# Designing a minibinder for an exposed strand of a DUF1818 protein

An exposed β-strand offers backbone hydrogen bonds to any strand that can line up beside it, but those bonds say little about which side chains belong there. On this bacterial DUF1818 domain-containing protein, the strand ran alongside a helix, and the site mixed acidic side chains with nonpolar ones. A binder had to cover the nonpolar surface while accommodating the charges around it.

Target sequence: MERLIKSGVGWRIGWNPHAAEYKGLIGTDDWAIELTEAELNEFCRLLAQLADTMKQLTAELMDEEKIACEAESDLLWMEVEGYPHEYSLRFILNTGRCAEGKWNASAIPGLLQAARMLKVF

Starting 91-residue minibinder: MVTARISVSVEDGVIIAEVRITFDDDGRRQIIVLELPVLSPDDDDDDDDDLEWLRPRLIVIPDRDDDGETTLTIILLYPDGRTRIIRIRLQ

Predicted structure:
Amino acid sequence: MERLIKSGVGWRIGWNPHAAEYKGLIGTDDWAIELTEAELNEFCRLLAQLADTMKQLTAELMDEEKIACEAESDLLWMEVEGYPHEYSLRFILNTGRCAEGKWNASAIPGLLQAARMLKVF
Amino acid sequence: MVTARISVSVEDGVIIAEVRITFDDDGRRQIIVLELPVLSPDDDDDDDDDLEWLRPRLIVIPDRDDDGETTLTIILLYPDGRTRIIRIRLQ
């Protein structure tokens, strides 16, 4: 199986099945963080959950109403903040490395689409 | 089972409604914060005491469906009798 990297303006996400431990990659144009398989799967899962919540709130809230949604598990903490149709993403690894990252709102549609395609694998 | 804890405050004409959700089956947590501007059709600004009358009561009803998915109904009951209902589905 070959290495897979998807990217767009302000985001990257990747999978390298040949790596010994850190098979996942997430980041932006300026930085990247290596993740274990479990960490990458959880990143994609929580992102999809928060994005789904934001999508549902689009139908319920006015354009000028703001939202922050957080989700946490044993592996990581994640937050989306902004408006239902235009929000940024933050995450923090809860596993020993204490890594954190942030994506601007413009990166979210592409990152979300790519993360959903990786879960198919 | 899902447990929800709620709080509401009003600051500078913005309602801040916070819902903290705990999923008992795996212990994960989710927090939803809504910032809802208070828009008055009458823009009379001579009553600072009106902020107390703008504070809604917040009711959150979690309900688990047959498939094990949780629906969260968030109800805002305003002192003037207005009601706002927000429904979302949690994974």
């Amino acid at each position: 199986m070959e290495r897979l990297i998807k990217s767009g303006v302000g985001w990257r996400i990747g999978w390298n099945p040949h790596a010994a431990e850190y098979k996942g990659l997430i980041g932006t144009d300026d930085w990247a963080i290596e993740l274990t398989e479990a960490e990458l799967n959880e990143f994609c899962r929580l992102l999809a959950q928060l994005a789904d919540t934001m999508k549902q709130l689009t139908a319920e809230l006015m354009d000028e109403e703001k939202i922050a949604c957080e989700a946490e598990s044993d592996l990581l903490w994640m937050e989306v903040e902004g408006y239902p149709h235009e929000y940024s993403l933050r995450f923090i690894l809860n596993t020993g490395r204490c890594a954190e990252g942030k994506w601007n709102a413009s990166a979210i549609p592409g990152l979300l689409q790519a993360a959903r395609m990786l879960k198919v694998f | 089972m899902v447990t929800a804890r709620i709080s509401v405050s009003v600051e500078d004409g913005v309602i801040i409604a916070e819902v903290r959700i705990t999923f008992d089956d795996d212990g994960r947590r989710q927090i939803i914060v809504l910032e809802l501007p208070v828009l008055s059709p009458d823009d009379d600004d001579d009553d600072d005491d009106d902020l107390e009358w703008l504070r809604p009561r917040l009711i959150v009803i979690p309900d688990r469906d047959d498939d094990g998915e949780t629906t969260l109904t968030i109800i805002l009951l305003y002192p003037d009798g207005r009601t706002r209902i927000i429904r979302i589905r949690l994974q």

All structures and outcomes described here were computed, and none was measured.

In the starting model, binder strand 3 paired with the target strand, the backbones of binder Arg29, Ile31, Val33 and Glu35 hydrogen-bonding to target Glu72, Glu70, Ala68 and Lys66, respectively. Binder strand 6 lay along the target helix, around Gln56, Leu57 and Glu60. Each round made substitutions in the template, meaning the best design up to that point. Substituted residues always belong to the binder.

## 1. Arg29→Gln and Arg89→Lys

This pair was predicted to diminish binding, and the starting design remained the template. On strand 3, Gln29 kept the backbone hydrogen bond to target Glu72 but could not make the arginine's salt bridge. On strand 6, Lys89 preserved both the positive charge and the backbone hydrogen bond to target Gln56. The lost salt bridge was the likelier cause, although the substitutions were not tested separately.

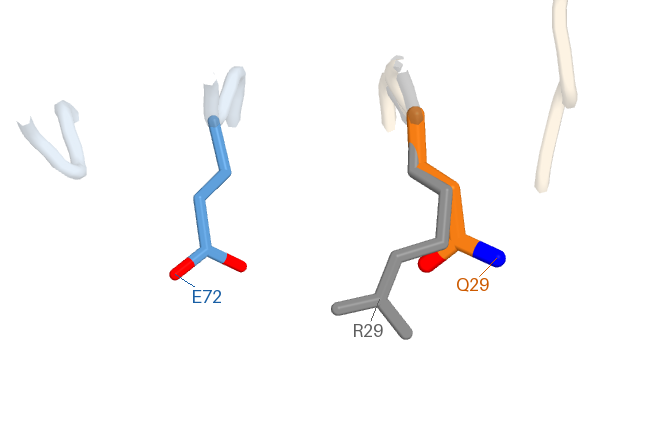
Arg29→Gln beside target Glu72, with the old side chain in gray, the new one in orange and the target's residues in blue. Only one of the repeated predictions is pictured each time, with dashes for its possible hydrogen bonds; the text follows the consensus of the predictions, so the two can differ.

## 2. Arg29→Phe and Ile86→Lys

Predicted binding was greatly reduced, and the pair was discarded. The variant could not be placed reliably on the target, so only the old contacts offered clues. Phenylalanine removed the charge that had paired with target Glu72. Lysine introduced one on strand 6, where Ile86 had rested against target Glu60 and Leu61. Despite the nearby glutamate, that position may have needed a nonpolar side chain, but either substitution could have been responsible.

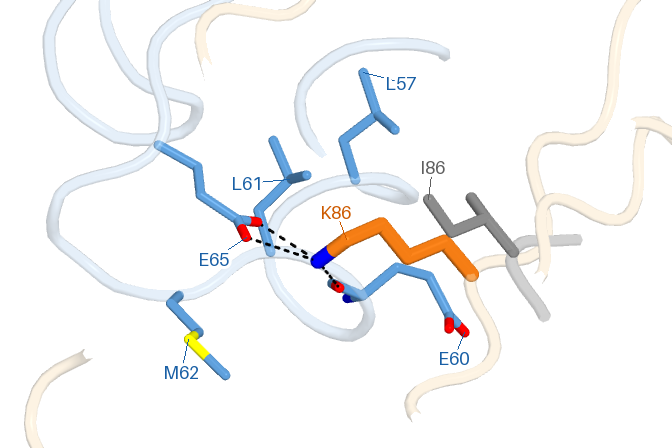
Ile86→Lys with target Leu57, Glu60, Leu61, Met62 and Glu65.

## 3. Ile32→Met and Leu34→Tyr

These substitutions were expected to reduce affinity sharply and were not kept. Both lay on strand 3, where Ile32 had contacted target Cys69 and Leu34 had contacted target Ile67. No trustworthy arrangement of the complex emerged. Methionine is more flexible than isoleucine, and tyrosine brings a hydroxyl that is costly to bury without a partner, so either might have unsettled this nonpolar patch.

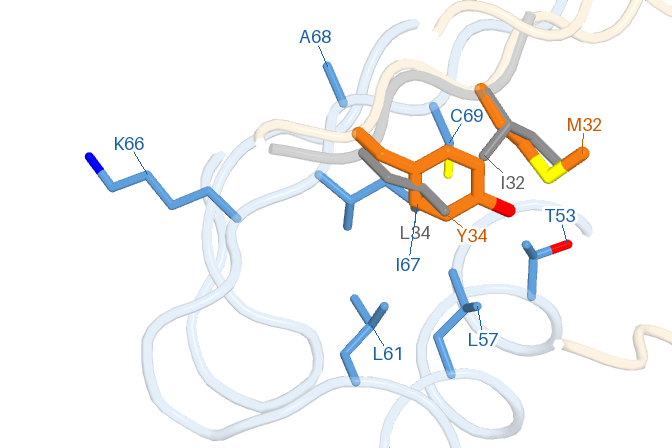
Leu34→Tyr and Ile32→Met with target Thr53, Leu57, Leu61, Ile67 and Cys69.

## 4. Arg28→Leu and Ile32→Phe

Predicted binding improved, and this variant became the template. Arg28, on strand 3, had sat close to target Arg45. Leucine removed that pairing of like charges while only grazing target Leu46, Gln49, Glu72 and Ser73. Phe32 maintained the contact with target Cys69 using a larger, more rigid side chain.

Elsewhere, binder Arg29 settled against target Glu72 and binder Ile88 reached target Thr53, although binder Glu35 came near the similarly charged target Glu81. Relief of repulsion and a closer fit were both plausible contributors.

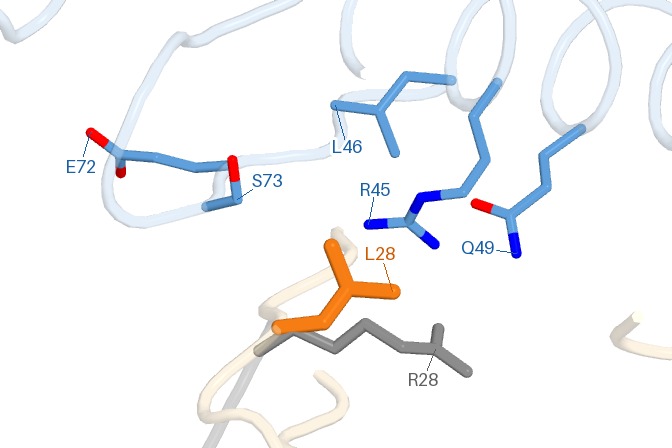
Arg28→Leu with target Arg45, Leu46, Gln49, Glu72 and Ser73.

## 5. Ile31→Lys and Arg87→Thr

The two substitutions were predicted to boost binding, and both entered the template. On strand 3, Lys31 retained the isoleucine's backbone hydrogen bond and side-chain contact with target Glu70, and added a salt bridge to it. Lysine can do both because its charge sits at the end of a long hydrocarbon chain.

Position 87, on strand 6, made only glancing contact with target Gln56 and Glu60 before and after. The salt bridge was the visible gain, but threonine favors β-structure and may have helped the binder's own sheet.

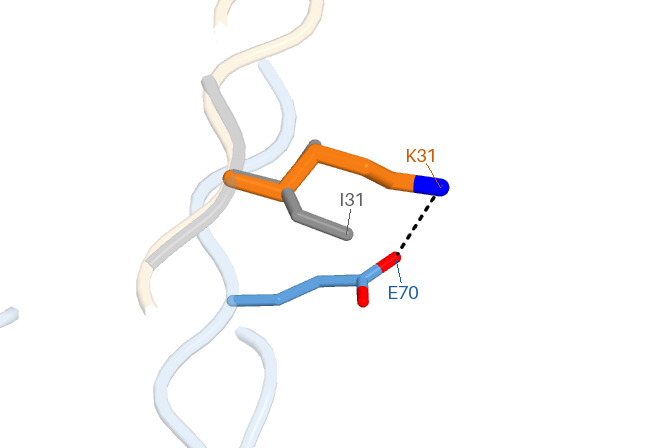
Ile31→Lys beside target Glu70.

## 6. Lys31→Val and Asp49→Arg

Predicted binding was essentially unchanged, so the template stayed as it was. Val31 gave up the salt bridge to target Glu70 but still lay against that residue and kept the backbone hydrogen bond. Position 49, in a binder loop, had no persistent contact with the target in either form. The salt bridge therefore seemed dispensable, unless valine's preference for strands or the charge reversal in the loop had made up for it.

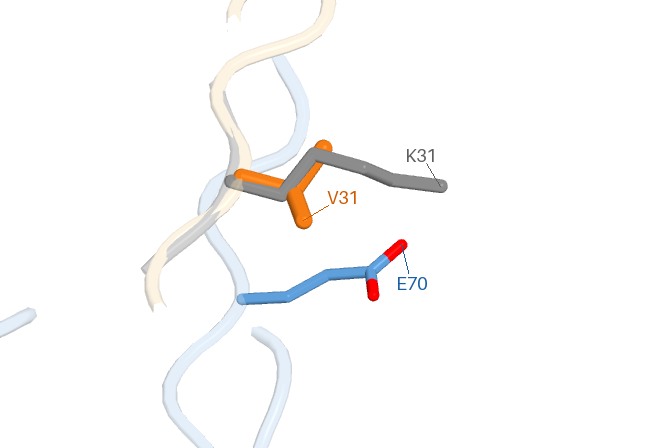
Lys31→Val beside target Glu70.

## 7. Leu34→Phe and Asp43→Pro

This combination was expected to enhance affinity and was adopted as the template. Leu34 had contacted target Ile67, whereas the phenyl ring reached both Ile67 and Leu61, just beyond the end of the target helix. Wider nonpolar coverage was the most direct explanation. Position 43 made no lasting target contact as either aspartate or proline, although stiffening its loop could have helped indirectly.

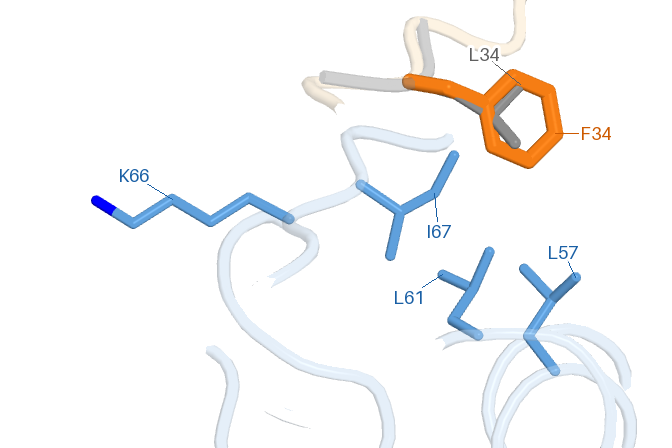
Leu34→Phe with target Leu57, Leu61, Lys66 and Ile67.

## 8. Lys31→Val and Phe34→Leu

Predicted binding was reduced, and the template kept Lys31 and Phe34. Val31 again lost the salt bridge to target Glu70 while preserving the other contacts there. Leu34 merely brushed target Leu61, Lys66 and Ile67, where the ring had sat firmly against Leu61 and Ile67. Because valine had been tolerated in round 6, albeit with a different partner substitution, the smaller side chain at position 34 was the stronger suspect.

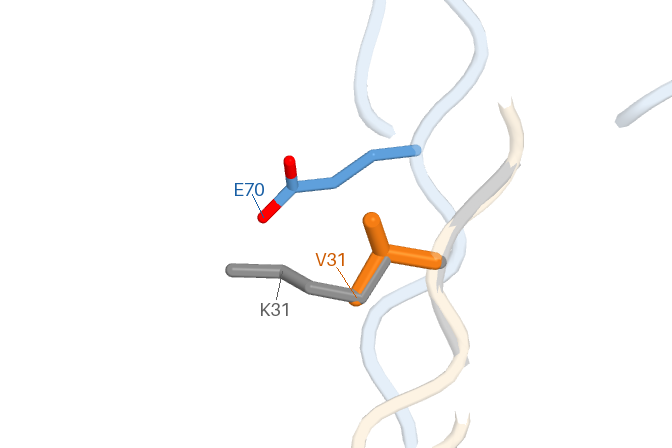
Lys31→Val next to target Glu70.

## 9. Phe32→Met and Glu35→Pro

A large loss of affinity was predicted for this pair, which was set aside. In the current template Phe32 spanned target Thr53 and Cys69, linking helix and strand, while Met32 reached only Cys69.

Pro35 lost the backbone hydrogen bond and side-chain contact with target Lys66, touching Glu65 instead. Proline has no amide hydrogen and fits poorly into regular strand pairing. The disturbance seemed to spread, since binder Leu36 and Pro37 lost their contacts in the target's Glu64–Glu65 loop. Removing the like-charge approach to target Glu81 did not rescue the variant.

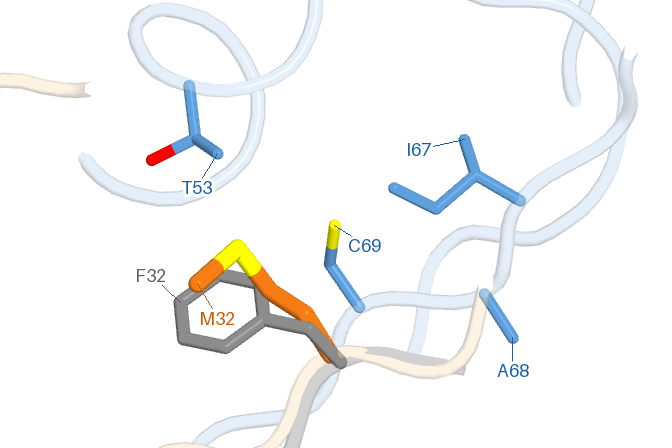
Phe32→Met with target Thr53, Ile67, Ala68 and Cys69.

## 10. Arg29→Leu and Phe34→Tyr

Together these were predicted to diminish binding severely, and neither was carried forward. The modelled placement was too uncertain to yield new contacts. Leucine could not reproduce the salt bridge to target Glu72, and tyrosine added a hydroxyl to the ring that had covered target Leu61 and Ile67. Tyr34 had also appeared in round 3, which suggested that this patch disfavored a polar group, but both times another suspect substitution came with it.

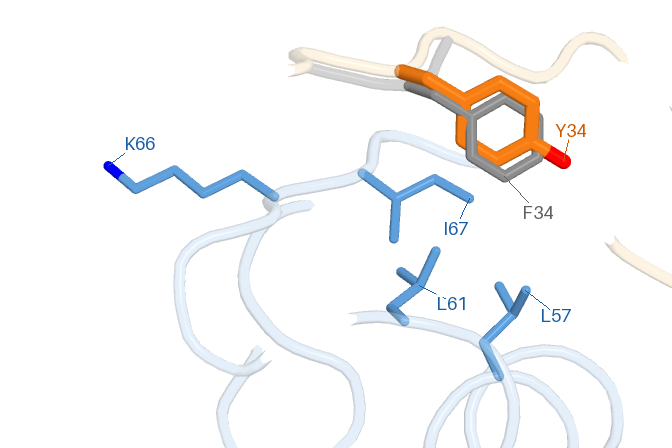
Phe34→Tyr with target Leu57, Leu61, Lys66 and Ile67.

## 11. Leu28→Ala and Gln91→Glu

Expected affinity stayed about the same, and the template was retained. Leu28 had made only light contacts, and alanine kept just a faint one with target Glu72. At the binder's C-terminus, Gln91 had skimmed target Gln49 and Asp52, and glutamate put a like charge near Asp52. Binder Arg29 also lost its close packing against target Glu72, as did binder Ile88 against target Thr53.

These small setbacks had no evident net cost. If position 28 had contributed in round 4, removing the arginine probably mattered more than adding leucine's bulk.

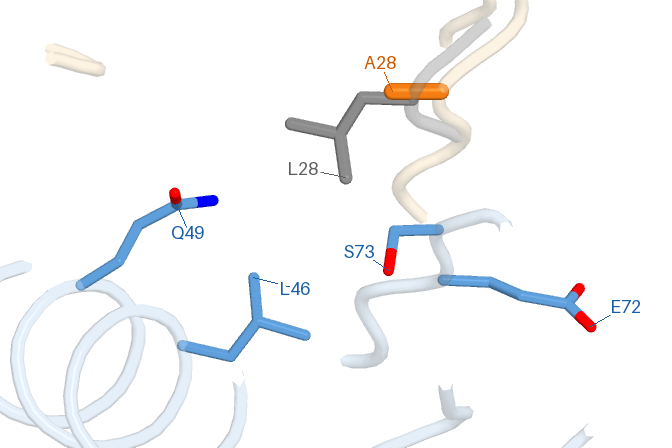
Leu28→Ala with target Leu46, Gln49, Glu72 and Ser73.

## 12. Phe34→Glu and Ile85→Arg

Predicted binding fell steeply, leaving the template in place. No dependable model of the complex was obtained. Glutamate would have put a charge against target Leu61 and Ile67, with the acidic Glu65 nearby, a poor chemical match for the spot the ring had occupied. Ile85, on strand 6, had hardly reached target Glu60, although replacing it could have disturbed the binder's fold.

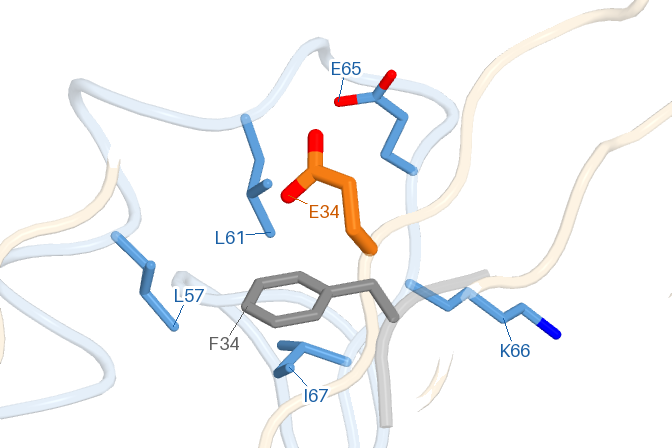
Phe34→Glu, with the variant laid onto the earlier design's pose, near target Leu57, Leu61, Glu65, Lys66 and Ile67.

## 13. Arg29→Ser and Ile88→Gln

The pair was expected to reduce affinity substantially and was dropped. Ser29 held the backbone hydrogen bond to target Glu72, but its short, neutral side chain lost both the packing and the salt bridge. On strand 6, Ile88 had contacted target Thr53 and Leu57, whereas the polar glutamine reached only Leu57. The binder's hold on both the strand and the helix thus appeared to loosen, and the cost could not be apportioned between them.

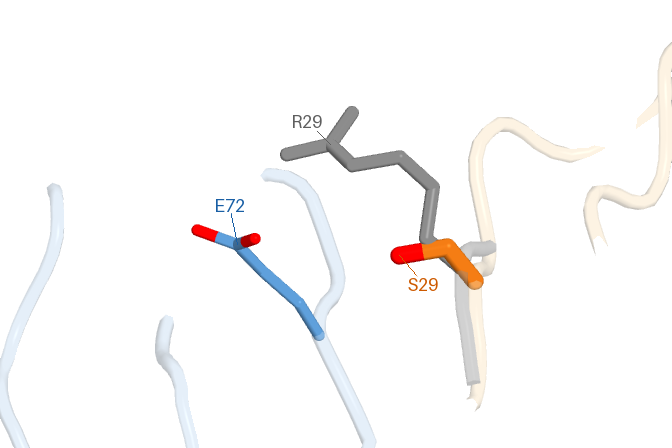
Arg29→Ser beside target Glu72.

## 14. Arg64→Glu and Gln91→Arg

These substitutions were predicted to boost binding, and the variant became the template. The contacts did not explain why. Position 64, on binder strand 4, had no stable target contact before or after. Arg91 exchanged the glutamine's slight contacts with target Gln49 and Asp52 for proximity to target Arg45, which would ordinarily be repulsive. An effect on the binder's own fold or charge distribution was possible but unproven.

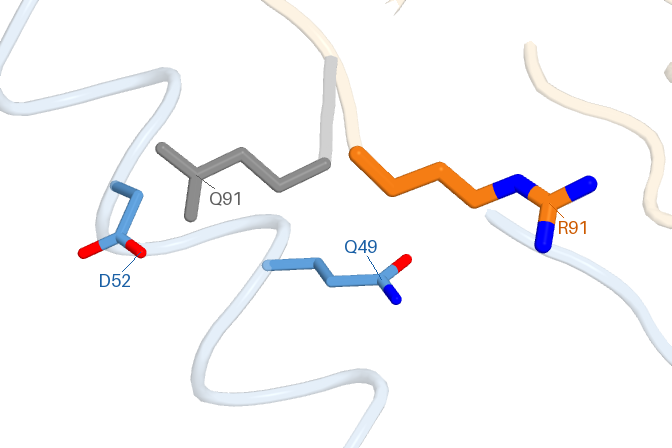
Gln91→Arg with target Gln49 and Asp52.

## 15. Lys31→Leu and Phe34→Leu

Expected affinity declined, and neither leucine was kept. Leu31 preserved the backbone hydrogen bond and side-chain contact with target Glu70 but not the salt bridge. Leu34 still met target Ile67 but no longer reached Leu61. As in round 8, the result was consistent with the ring's greater reach being useful, though the charge at position 31 had again been removed alongside it.

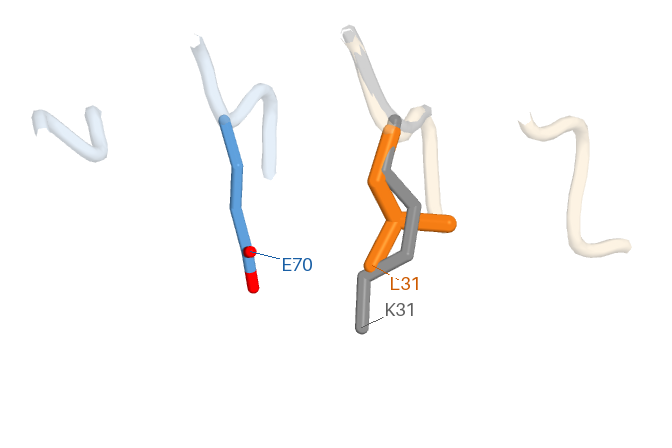
Lys31→Leu beside target Glu70.

## 16. Leu28→Ile and Phe34→Gln

Predicted binding was strongly reduced, and the template stood. The variant had no convincing position on the target. Leu28 had by now come to rest against target Ser73, and isoleucine was a conservative replacement at a position that had tolerated alanine, although its branching might have fitted differently. Glutamine, a polar amide in place of the ring that had covered target Leu61 and Ile67, was the more probable cause.

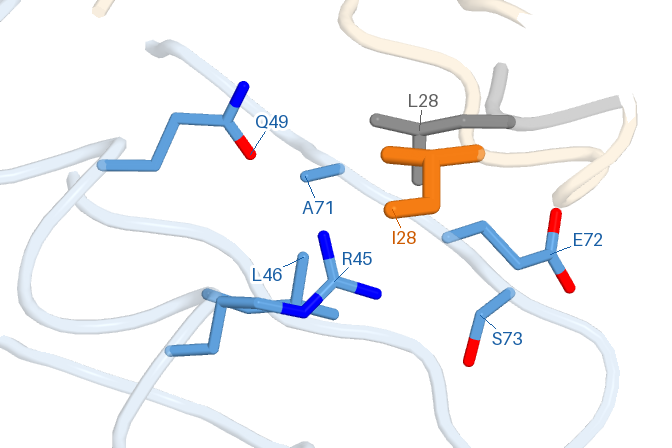
Leu28→Ile with target Arg45, Leu46, Gln49, Ala71, Glu72 and Ser73.

## What the predictions favor at this site

The best design was the template from round 14. It carried Arg28→Leu, Ile31→Lys, Ile32→Phe, Leu34→Phe, Asp43→Pro, Arg64→Glu, Arg87→Thr and Gln91→Arg. Its interface was modelled with confidence, and its predicted binding was far better than that of the starting design.

Final sequence: MVTARISVSVEDGVIIAEVRITFDDDGLRQKFVFELPVLSPDPDDDDDDDLEWLRPRLIVIPDEDDDGETTLTIILLYPDGRTRIITIRLR

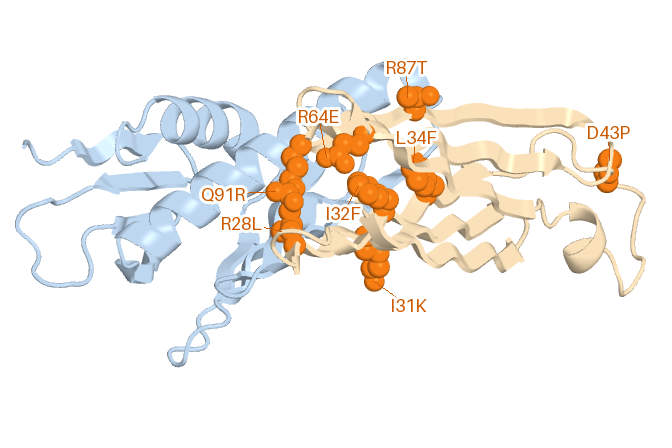
The whole final complex, with the target in pale blue, the binder in pale orange and the side chains that differ from the start as orange spheres.

Since substitutions always came in pairs, the preferences at individual positions are inferences. The predictions favored unbroken backbone pairing from binder positions 29, 31, 33 and 35 to target Glu72, Glu70, Ala68 and Lys66. Between those positions they favored large nonpolar side chains, with Phe32 against target Thr53 and Cys69 and Phe34 against target Leu61 and Ile67.

Facing the target's glutamates, Arg29 looked more important than Lys31. Every variant that lost the Arg29 salt bridge to Glu72 had poorer predicted binding, whereas the Lys31 bridge to Glu70 was once given up without a net cost. Along the target helix, the favored designs kept binder Ile86 and Ile88 for packing, together with binder Arg84, which bonded to the backbone of target Glu60 and formed a salt bridge with target Glu65. Position 28 accepted leucine or alanine, and position 91 followed no simple rule of charge.

The predictions argued against proline at position 35, a neutral residue at 29, and polar or charged side chains at 34, 86 or 88. At position 34, even tyrosine appeared only in variants with far weaker predicted binding.